An exposed β-strand edge poses a particular chemical problem: its backbone amides and carbonyls need partners in the right register, while the side chains on either face must also be accommodated. The target here, an acyltransferase from Bacteroidales, presented such strands, mixing hydrophobic residues with acidic ones.

Target sequence: MDDGSNVTIESNTTINGAEFWITEGMNITIGEDCMFAKNIELRTGDNHAIFQGNKRLNKGGSISIGNHVWIGANAKIMKGVVIPSGSVIGNASLVTKPLEEGNAIYAGTPTKLIKSNIYWYRDKKYRLLDRL

Starting 83-residue minibinder: MELIEVKKFKDEVEIVIEKEDVSSKDDRLEIDIKDPNGNLIRIPIIDFEGGILTLVIRREKTEDGKEIVTIPLTRKKKKRRRR

The two are predicted to dock like this:
């Protein structure tokens, strides 16, 4: 059977090393001005099926990442995940479910909301400031 | 095993991989991409039992004028050989 998938990466996004594991005809969409550190995994499926009785439990799902998202090193983004614009994903975090709130920090395995109403800056000059 | 052809055009790079329909001797294949914006992406090739895999790295403009990179990936089964 023929199938197709698509990856879309919008402008000003930088990716310093990511594996895109694309299965089950799913797509990966990455918005503008995202910052991906290194050793990041995006997986649209689990490669193998899991059944409970006769019910498939682990269907694949496309991944959607909004604008101005910072993904820390070694993070893993699983099938069907939605990461809203302005999110920060902590280093080594595992995202297994769609996230609902943008402009927020998430971290952990699996991720949890850590802090709301944040904004991160790509320009390293801001690291020298304690307040704006 | 695999035949890999790479064709470069003005705004895209096309990678065509042809794999024999014979299983059990699959080597792992990963495509390492440095896209036009310098992004470093690896695409491991899985769920490809044989036939033709085409991966295109394309720079496009959206209807509102933004430049984006798209990477369509398609899999087609190869027609049977004559008996």
């Amino acid at each position: 059977m023929d199938d197709g998938s698509n990856v879309t990466i919008e402008s000003n996004t930088t990716i310093n090393g990511a594996e895109f594991w694309i299965t089950e005809g799913m797509n990966i969409t990455i918005g503008e001005d995202c910052m991906f550190a290194k050793n990041i995994e995006l997986r649209t499926g689990d490669n193998h099926a899991i059944f409970q009785g006769n019910k498939r439990l682990n269907k694949g799902g496309s991944i959607s990442i909004g604008n101005h998202v910072w993904i820390g090193a070694n993070a893993k983004i699983m099938k069907g995940v939605v990461i809203p614009s302005g999110s920060v994903i902590g280093n080594a975090s595992l995202v297994t479910k769609p996230l609902e709130e943008g402009n927020a920090i998430y971290a952990g395995t699996p991720t949890k909301l850590i802090k709301s109403n944040i904004y991160w800056y790509r320009d390293k000059k801001y690291r020298l400031l304690d307040r704006l | 095993m695999e035949l890999i052809e790479v064709k470069k055009f003005k705004d895209e790079v096309e990678i065509v991989i042809e794999k024999e329909d014979v299983s059990s001797k699959d080597d792992r294949l990963e495509i390492d991409i440095k896209d036009p914006n310098g992004n470093l992406i690896r695409i491991p090739i899985i769920d490809f039992e044989g036939g033709i895999l085409t991966l295109v790295i394309r720079r496009e403009k959206t209807e509102d004028g933004k430049e984006i990179v798209t990477i369509p990936l398609t899999r087609k089964k190869k027609k049977r050989r004559r008996r």

The binder's fourth strand paired with the target from Ile15 to Phe20, and its sixth from Asp3 to Ile9. All structures and binding effects described here were computed, not measured. Each round made replacements in the best binder so far, called the reference.

The first round put valine in place of Asn39 and phenylalanine in place of Ile68, which, according to the structural model, greatly decreased binding. Asn39, in the fourth strand, had hydrogen-bonded to the backbone of target Ile15, something a valine side chain cannot do. Ile68, in the sixth, had rested against target Glu10. No reliable complex emerged to separate the effects.

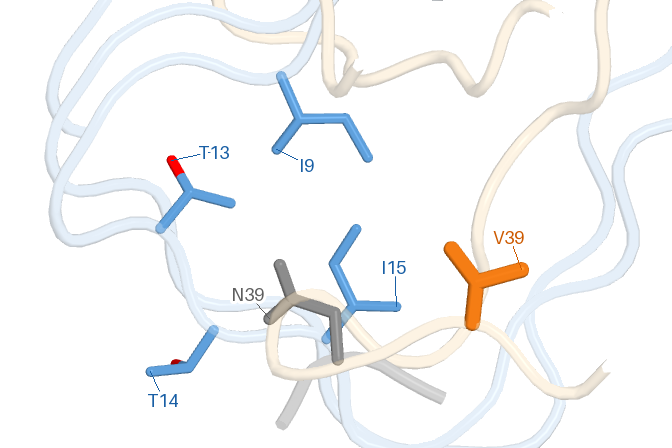
Valine in place of Asn39, overlaid on the reference pose near target Thr14 and Ile15, with the old side chain gray, the new one orange and target residues blue. These views use one predicted model apiece and draw its polar contacts as dashes; a bond that most other predictions lack is treated as absent in the text.

The variant with histidine in place of Asn39 and lysine in place of Arg75 was predicted to perform far worse than the reference. Its placement was uncertain. Histidine may have fitted the asparagine's site poorly, or the sixth-strand salt bridge from Arg75 to target Asp3 may have suffered.

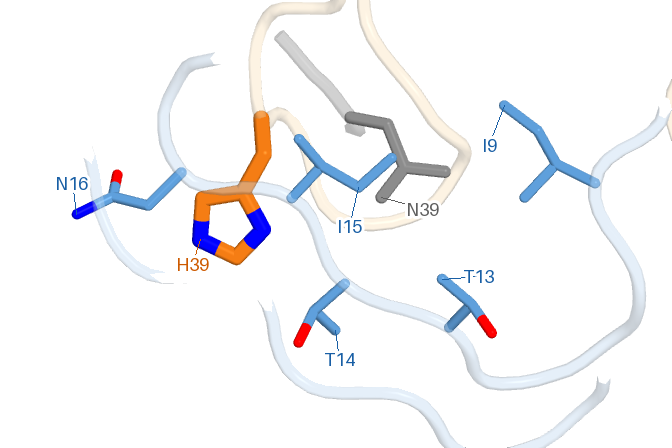
Histidine in place of Asn39, near target Thr14, Ile15 and Asn16.

Introducing phenylalanine in place of Leu40 and tyrosine in place of Leu73 was computed to hurt binding severely. Leu40 had paired with the backbone of target Ile15, Gly17 and Ala18, and Leu73 with that of Ser5. Aromatic rings might have crowded either pairing, but the model gave no dependable arrangement to inspect.

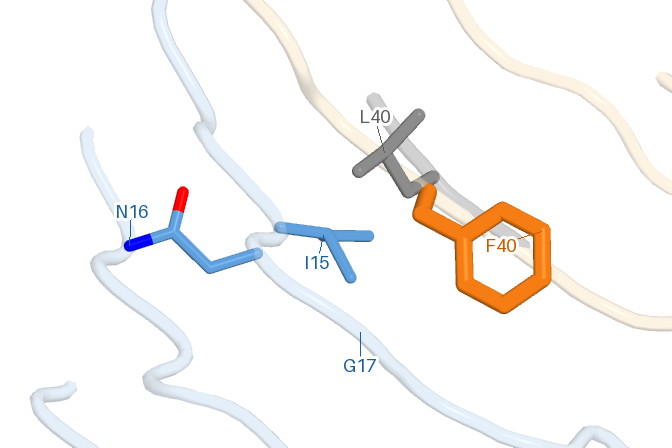
Phenylalanine in place of Leu40, near target Ile15, Asn16 and Gly17.

With methionine in place of both Ile46 and Leu73, predicted affinity stayed about level with the reference. Met46, in a loop, still lay against target Trp21 and Thr23, while Met73 kept the backbone bond to target Ser5 and reached Ile22. Flexible hydrophobic chains seemed acceptable, but the starting design remained the reference.

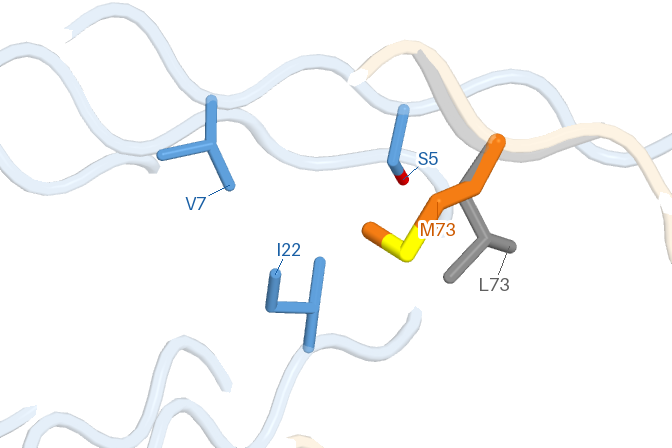
Methionine in place of Leu73, with target Ser5, Val7 and Ile22.

With histidine in place of Arg42 and tyrosine in place of Leu73, the binder ranked far below the reference in predicted binding. Arg42 had paired with the backbone of target Ala18 and Phe20 and formed a salt bridge with Glu19, which the shorter, mostly neutral histidine would struggle to maintain. Tyrosine was equally suspect, and no trustworthy complex resulted.

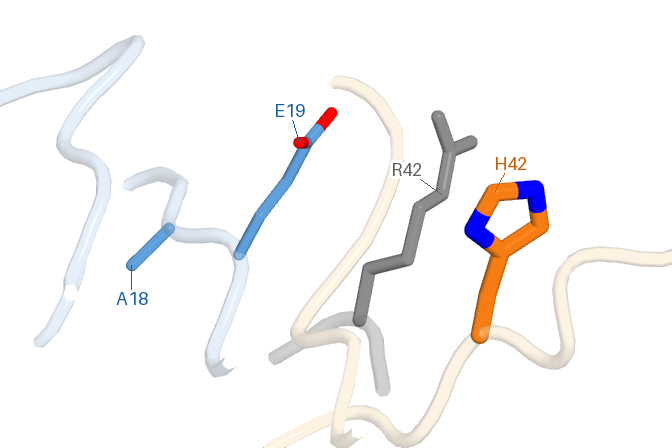
Histidine in place of Arg42, near target Ala18 and Glu19.

According to the structural model, valine in place of Pro44 together with leucine in place of Val69 increased binding. Proline, lacking an amide hydrogen, had simply leaned on target Trp21. Valine kept that contact and extended the fourth strand's backbone bonding to target Phe20 and Ile22, against which the binder's Ile43 now settled. In the sixth strand, Leu69 retained the backbone pairing with target Ile9 and added side-chain contact. Either could have produced the gain, and both entered the reference.

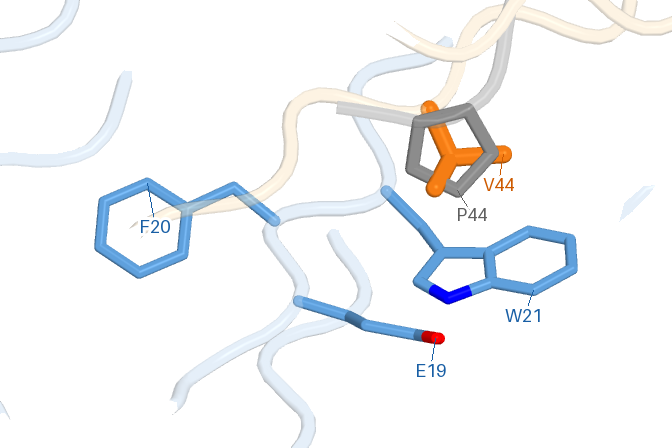
Valine in place of Pro44, with target Glu19, Phe20 and Trp21.

The variant carrying valine in place of Ile68 and threonine in place of Pro72 was predicted to perform worse than this new reference. Val68 still met target Glu10, and Thr72 hydrogen-bonded to target Asn6, which the sixth-strand proline had only grazed. However, the binder's Leu73 lost its side-chain contact with target Ser5, perhaps offsetting the new bond.

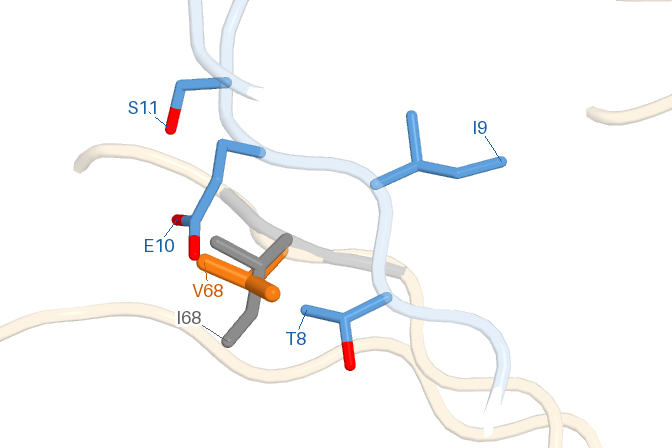
Valine in place of Ile68, beside target Thr8 through Ser11.

Pairing threonine in place of Pro72 with arginine in place of Lys76 was computed to hurt binding. The bond to target Asn6 reappeared, but Arg76 only brushed target Asp2, where lysine had rested. Farther off, the binder's Asn39 lost its packing against target Ile15, and its Asp47 a hydrogen bond to the backbone of target Glu24.

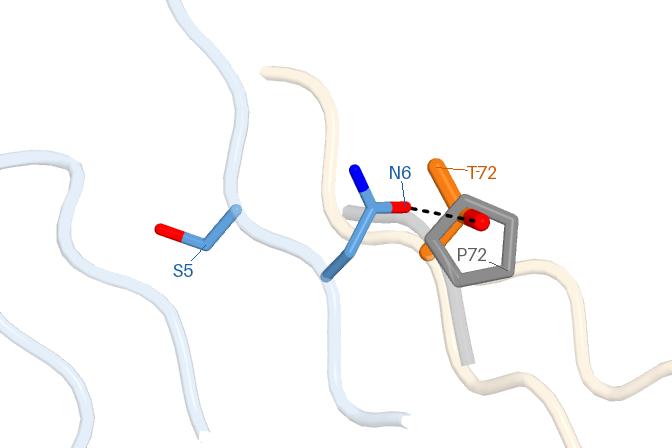
Threonine in place of Pro72, with target Ser5 and Asn6.

With glutamine in place of Glu67 and glutamate in place of Arg75, predicted affinity sank far below the reference. The binder adopted a different pose, losing the backbone bonds from these sixth-strand positions to target Ser11 and Asp3, along with the salt bridge. Repulsion between Glu75 and the target's Asp2 and Asp3 was a plausible cause.

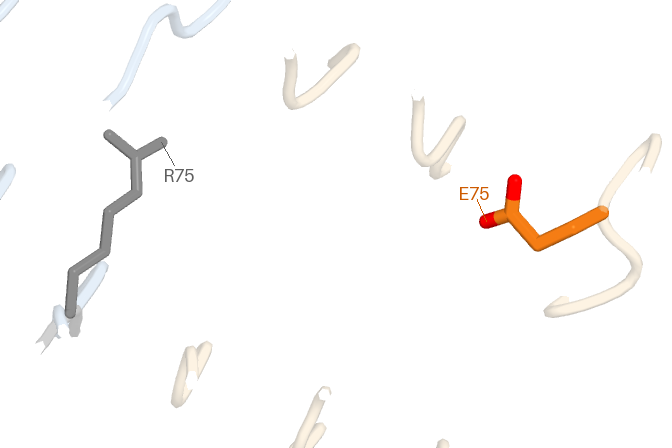
Glutamate in place of Arg75, with the old binder overlaid on the new pose and no target residue close enough to draw.

With isoleucine in place of Gly38 and alanine in place of Ile71, the binder ranked far below the reference in modelled binding. No convincing complex formed. Isoleucine added bulk where the fourth-strand glycine had skimmed target Ile15, while alanine removed most of the sixth-strand side chain that had covered target Val7.

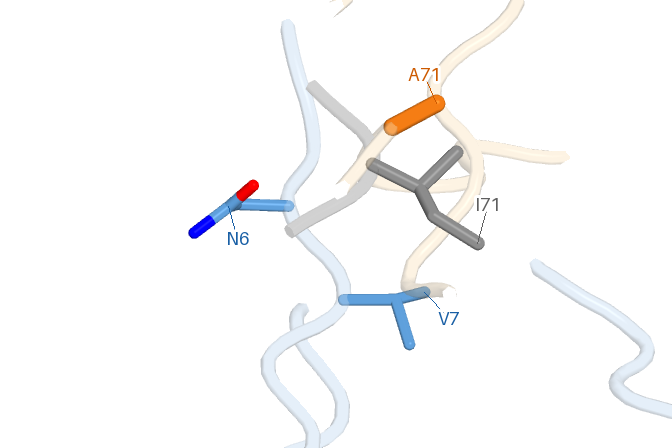
Alanine in place of Ile71, overlaid on the reference pose near target Asn6 and Val7.

According to the structural model, leucine in place of Arg42 with phenylalanine in place of Leu73 sharply decreased binding. The pose shifted: Leu42 lay among target Ile15, Ala18 and Phe20, without the salt bridge, and the binder's Ile41 and Ile43 took up backbone pairing, suggesting a slipped register. Phe73 had no lasting contact, and the binder's Asn39 lost its hydrogen bonds.

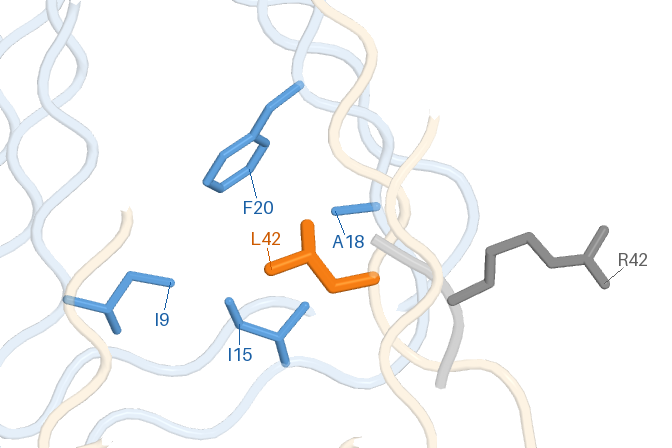
Leucine in place of Arg42, with the old binder overlaid on the new pose, near target Ile15, Ala18 and Phe20.

The variant with aspartate in place of Lys8 and lysine in place of Arg75 was predicted to perform better than the reference. The contacts did not explain why: loop position 8 stayed clear of the target, and Lys75 only skimmed target Asp2 and Asp3, giving up arginine's backbone pairing and salt bridge. Both replacements were carried forward. In hindsight, histidine at 39 looked the likelier liability in the second round.

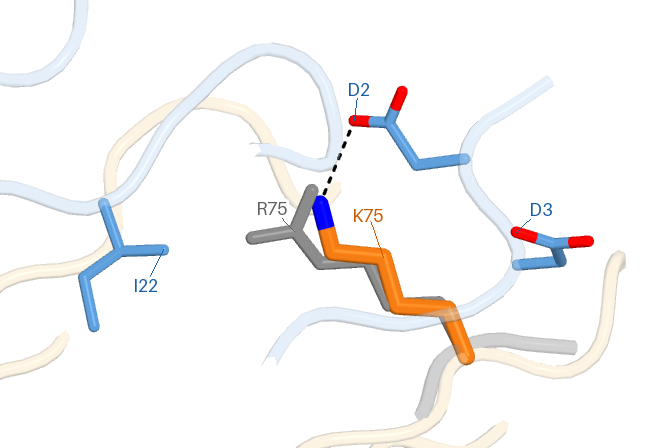
Lysine in place of Arg75, with target Asp2, Asp3 and Ile22.

Introducing alanine in place of Arg42 and phenylalanine in place of Leu69 was computed to hurt binding badly. Alanine could not bridge to target Glu19, and a ring may have been too large beside target Ile9. The complex was too uncertain to show which mattered.

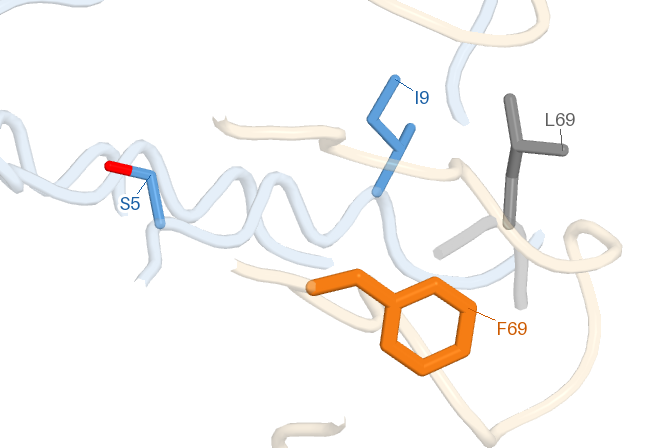
Phenylalanine in place of Leu69, overlaid on the reference pose near target Ser5 and Ile9.

With isoleucine in place of Leu55 and valine in place of Ile68, predicted affinity stayed roughly level, and the reference was retained. Position 55, in the fifth strand, made no persistent target contact, and valine preserved the contact with target Glu10, so isoleucine's extra carbon appeared dispensable.

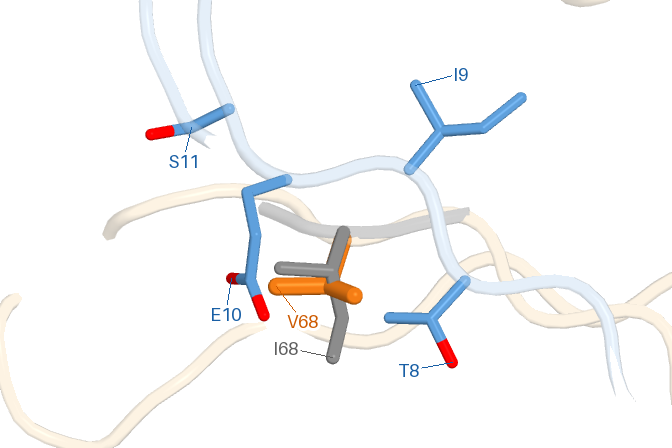
Valine in place of Ile68, near target Ile9, Glu10 and Ser11.

With threonine in place of Ile43 and glycine in place of Ile71, the binder ranked far below the reference in predicted binding, with no well-defined pose. These isoleucines had covered target Phe20 and Ile22, and Val7, respectively. Hydrophobic burial was presumably lost on both strands, and glycine also tends to destabilize a sheet.

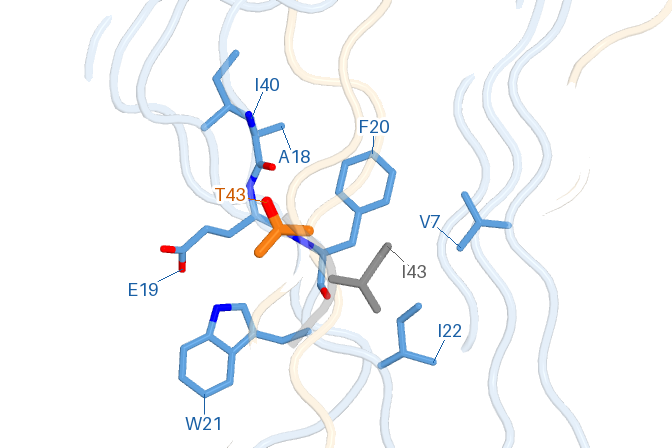
Threonine in place of Ile43, overlaid on the reference pose near target Phe20 and Ile22.

According to the structural model, lysine in place of Glu67 with isoleucine in place of Thr74 greatly decreased binding. Glu67 had paired with target Ser11 through its backbone, and Thr74, in the same strand, had only glanced off target Asp3 and Gly4. These contacts offered little explanation, and the variant could not be placed reliably.

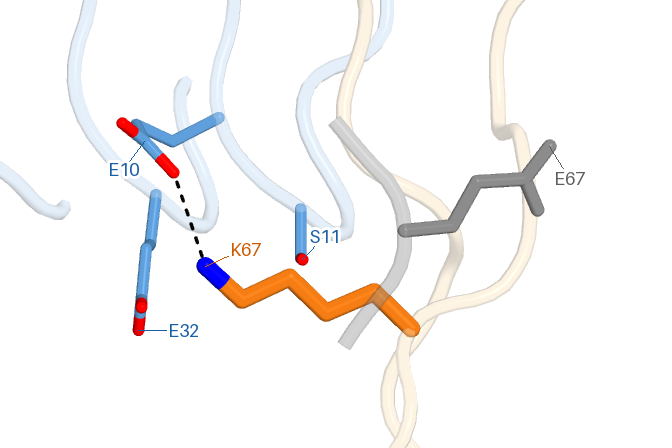
Lysine in place of Glu67, near target Glu10, Ser11 and Glu32.

The variant with asparagine in place of Arg28 and glutamine in place of Leu69 was predicted to perform far worse than the reference. Asn28, in the third strand, scarcely reached target Trp21, against which arginine had lain. Gln69 kept its backbone pairing with target Ile9 but lost the side-chain contact, as might be expected of a polar group. The binder's Ile43 also parted from target Ile22.

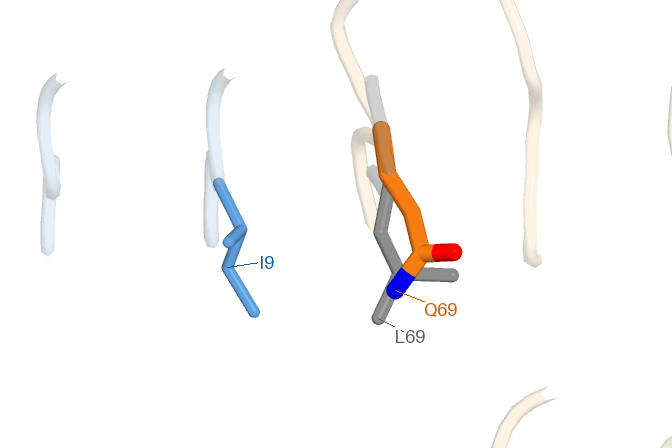
Glutamine in place of Leu69, beside target Ile9.

Valine in place of Ile68 and threonine in place of Pro72, now tried on the reference containing Asp8 and Lys75, were computed to be about neutral for binding and were not kept. The contact with target Glu10 persisted, the bond to Asn6 formed again, and the binder's Leu73 reached target Ile22. The pair's earlier cost may therefore have depended on the surrounding sequence.

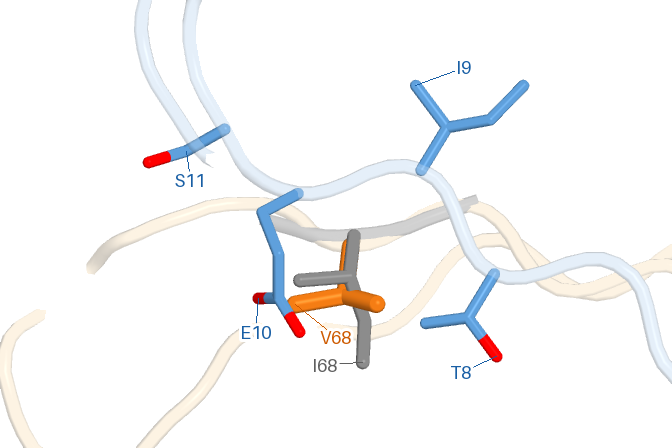
Valine in place of Ile68, with target Thr8, Ile9, Glu10 and Ser11.

The best design carried Asp8, Val44, Leu69 and Lys75. Its modelled interface was confident, and its predicted binding far exceeded that of the start.

Final sequence: MELIEVKDFKDEVEIVIEKEDVSSKDDRLEIDIKDPNGNLIRIVIIDFEGGILTLVIRREKTEDGKEILTIPLTKKKKKRRRR

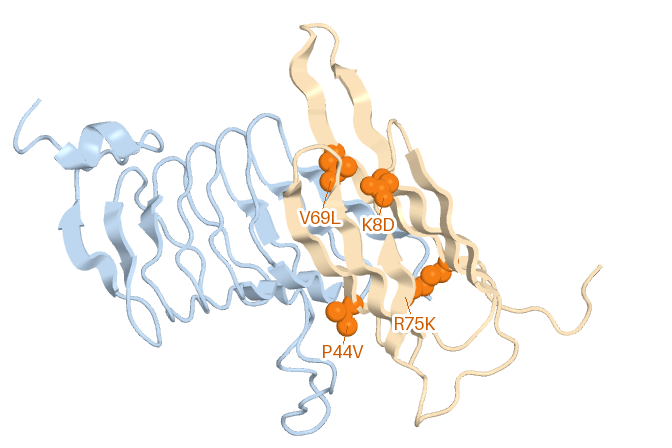
The final complex, with the target pale blue, the binder pale orange and the side chains that differ from the start as orange spheres.

The predictions favored a binder that paired with both target edges, through positions 40, 42 and 44 on one strand and 67, 69, 71 and 73 on the other. The preferred design had valine, with its backbone hydrogen-bond donor, at 44, and aliphatic side chains at 41, 43, 69 and 71 to cover target Ile15, Phe20, Ile22, Ile9 and Val7. It kept Asn39 bonded to the target backbone, Arg42 and Lys66 opposite target Glu19 and Glu32, and Arg28 against target Trp21. Because replacements came in pairs, the cautions remained inferences: avoid aromatic rings at 40, 68, 69 and 73, small or polar residues at 43, 69 and 71, loss of Asn39, Arg42 or Glu67, and a negative charge at 75 beside the target's acidic amino terminus.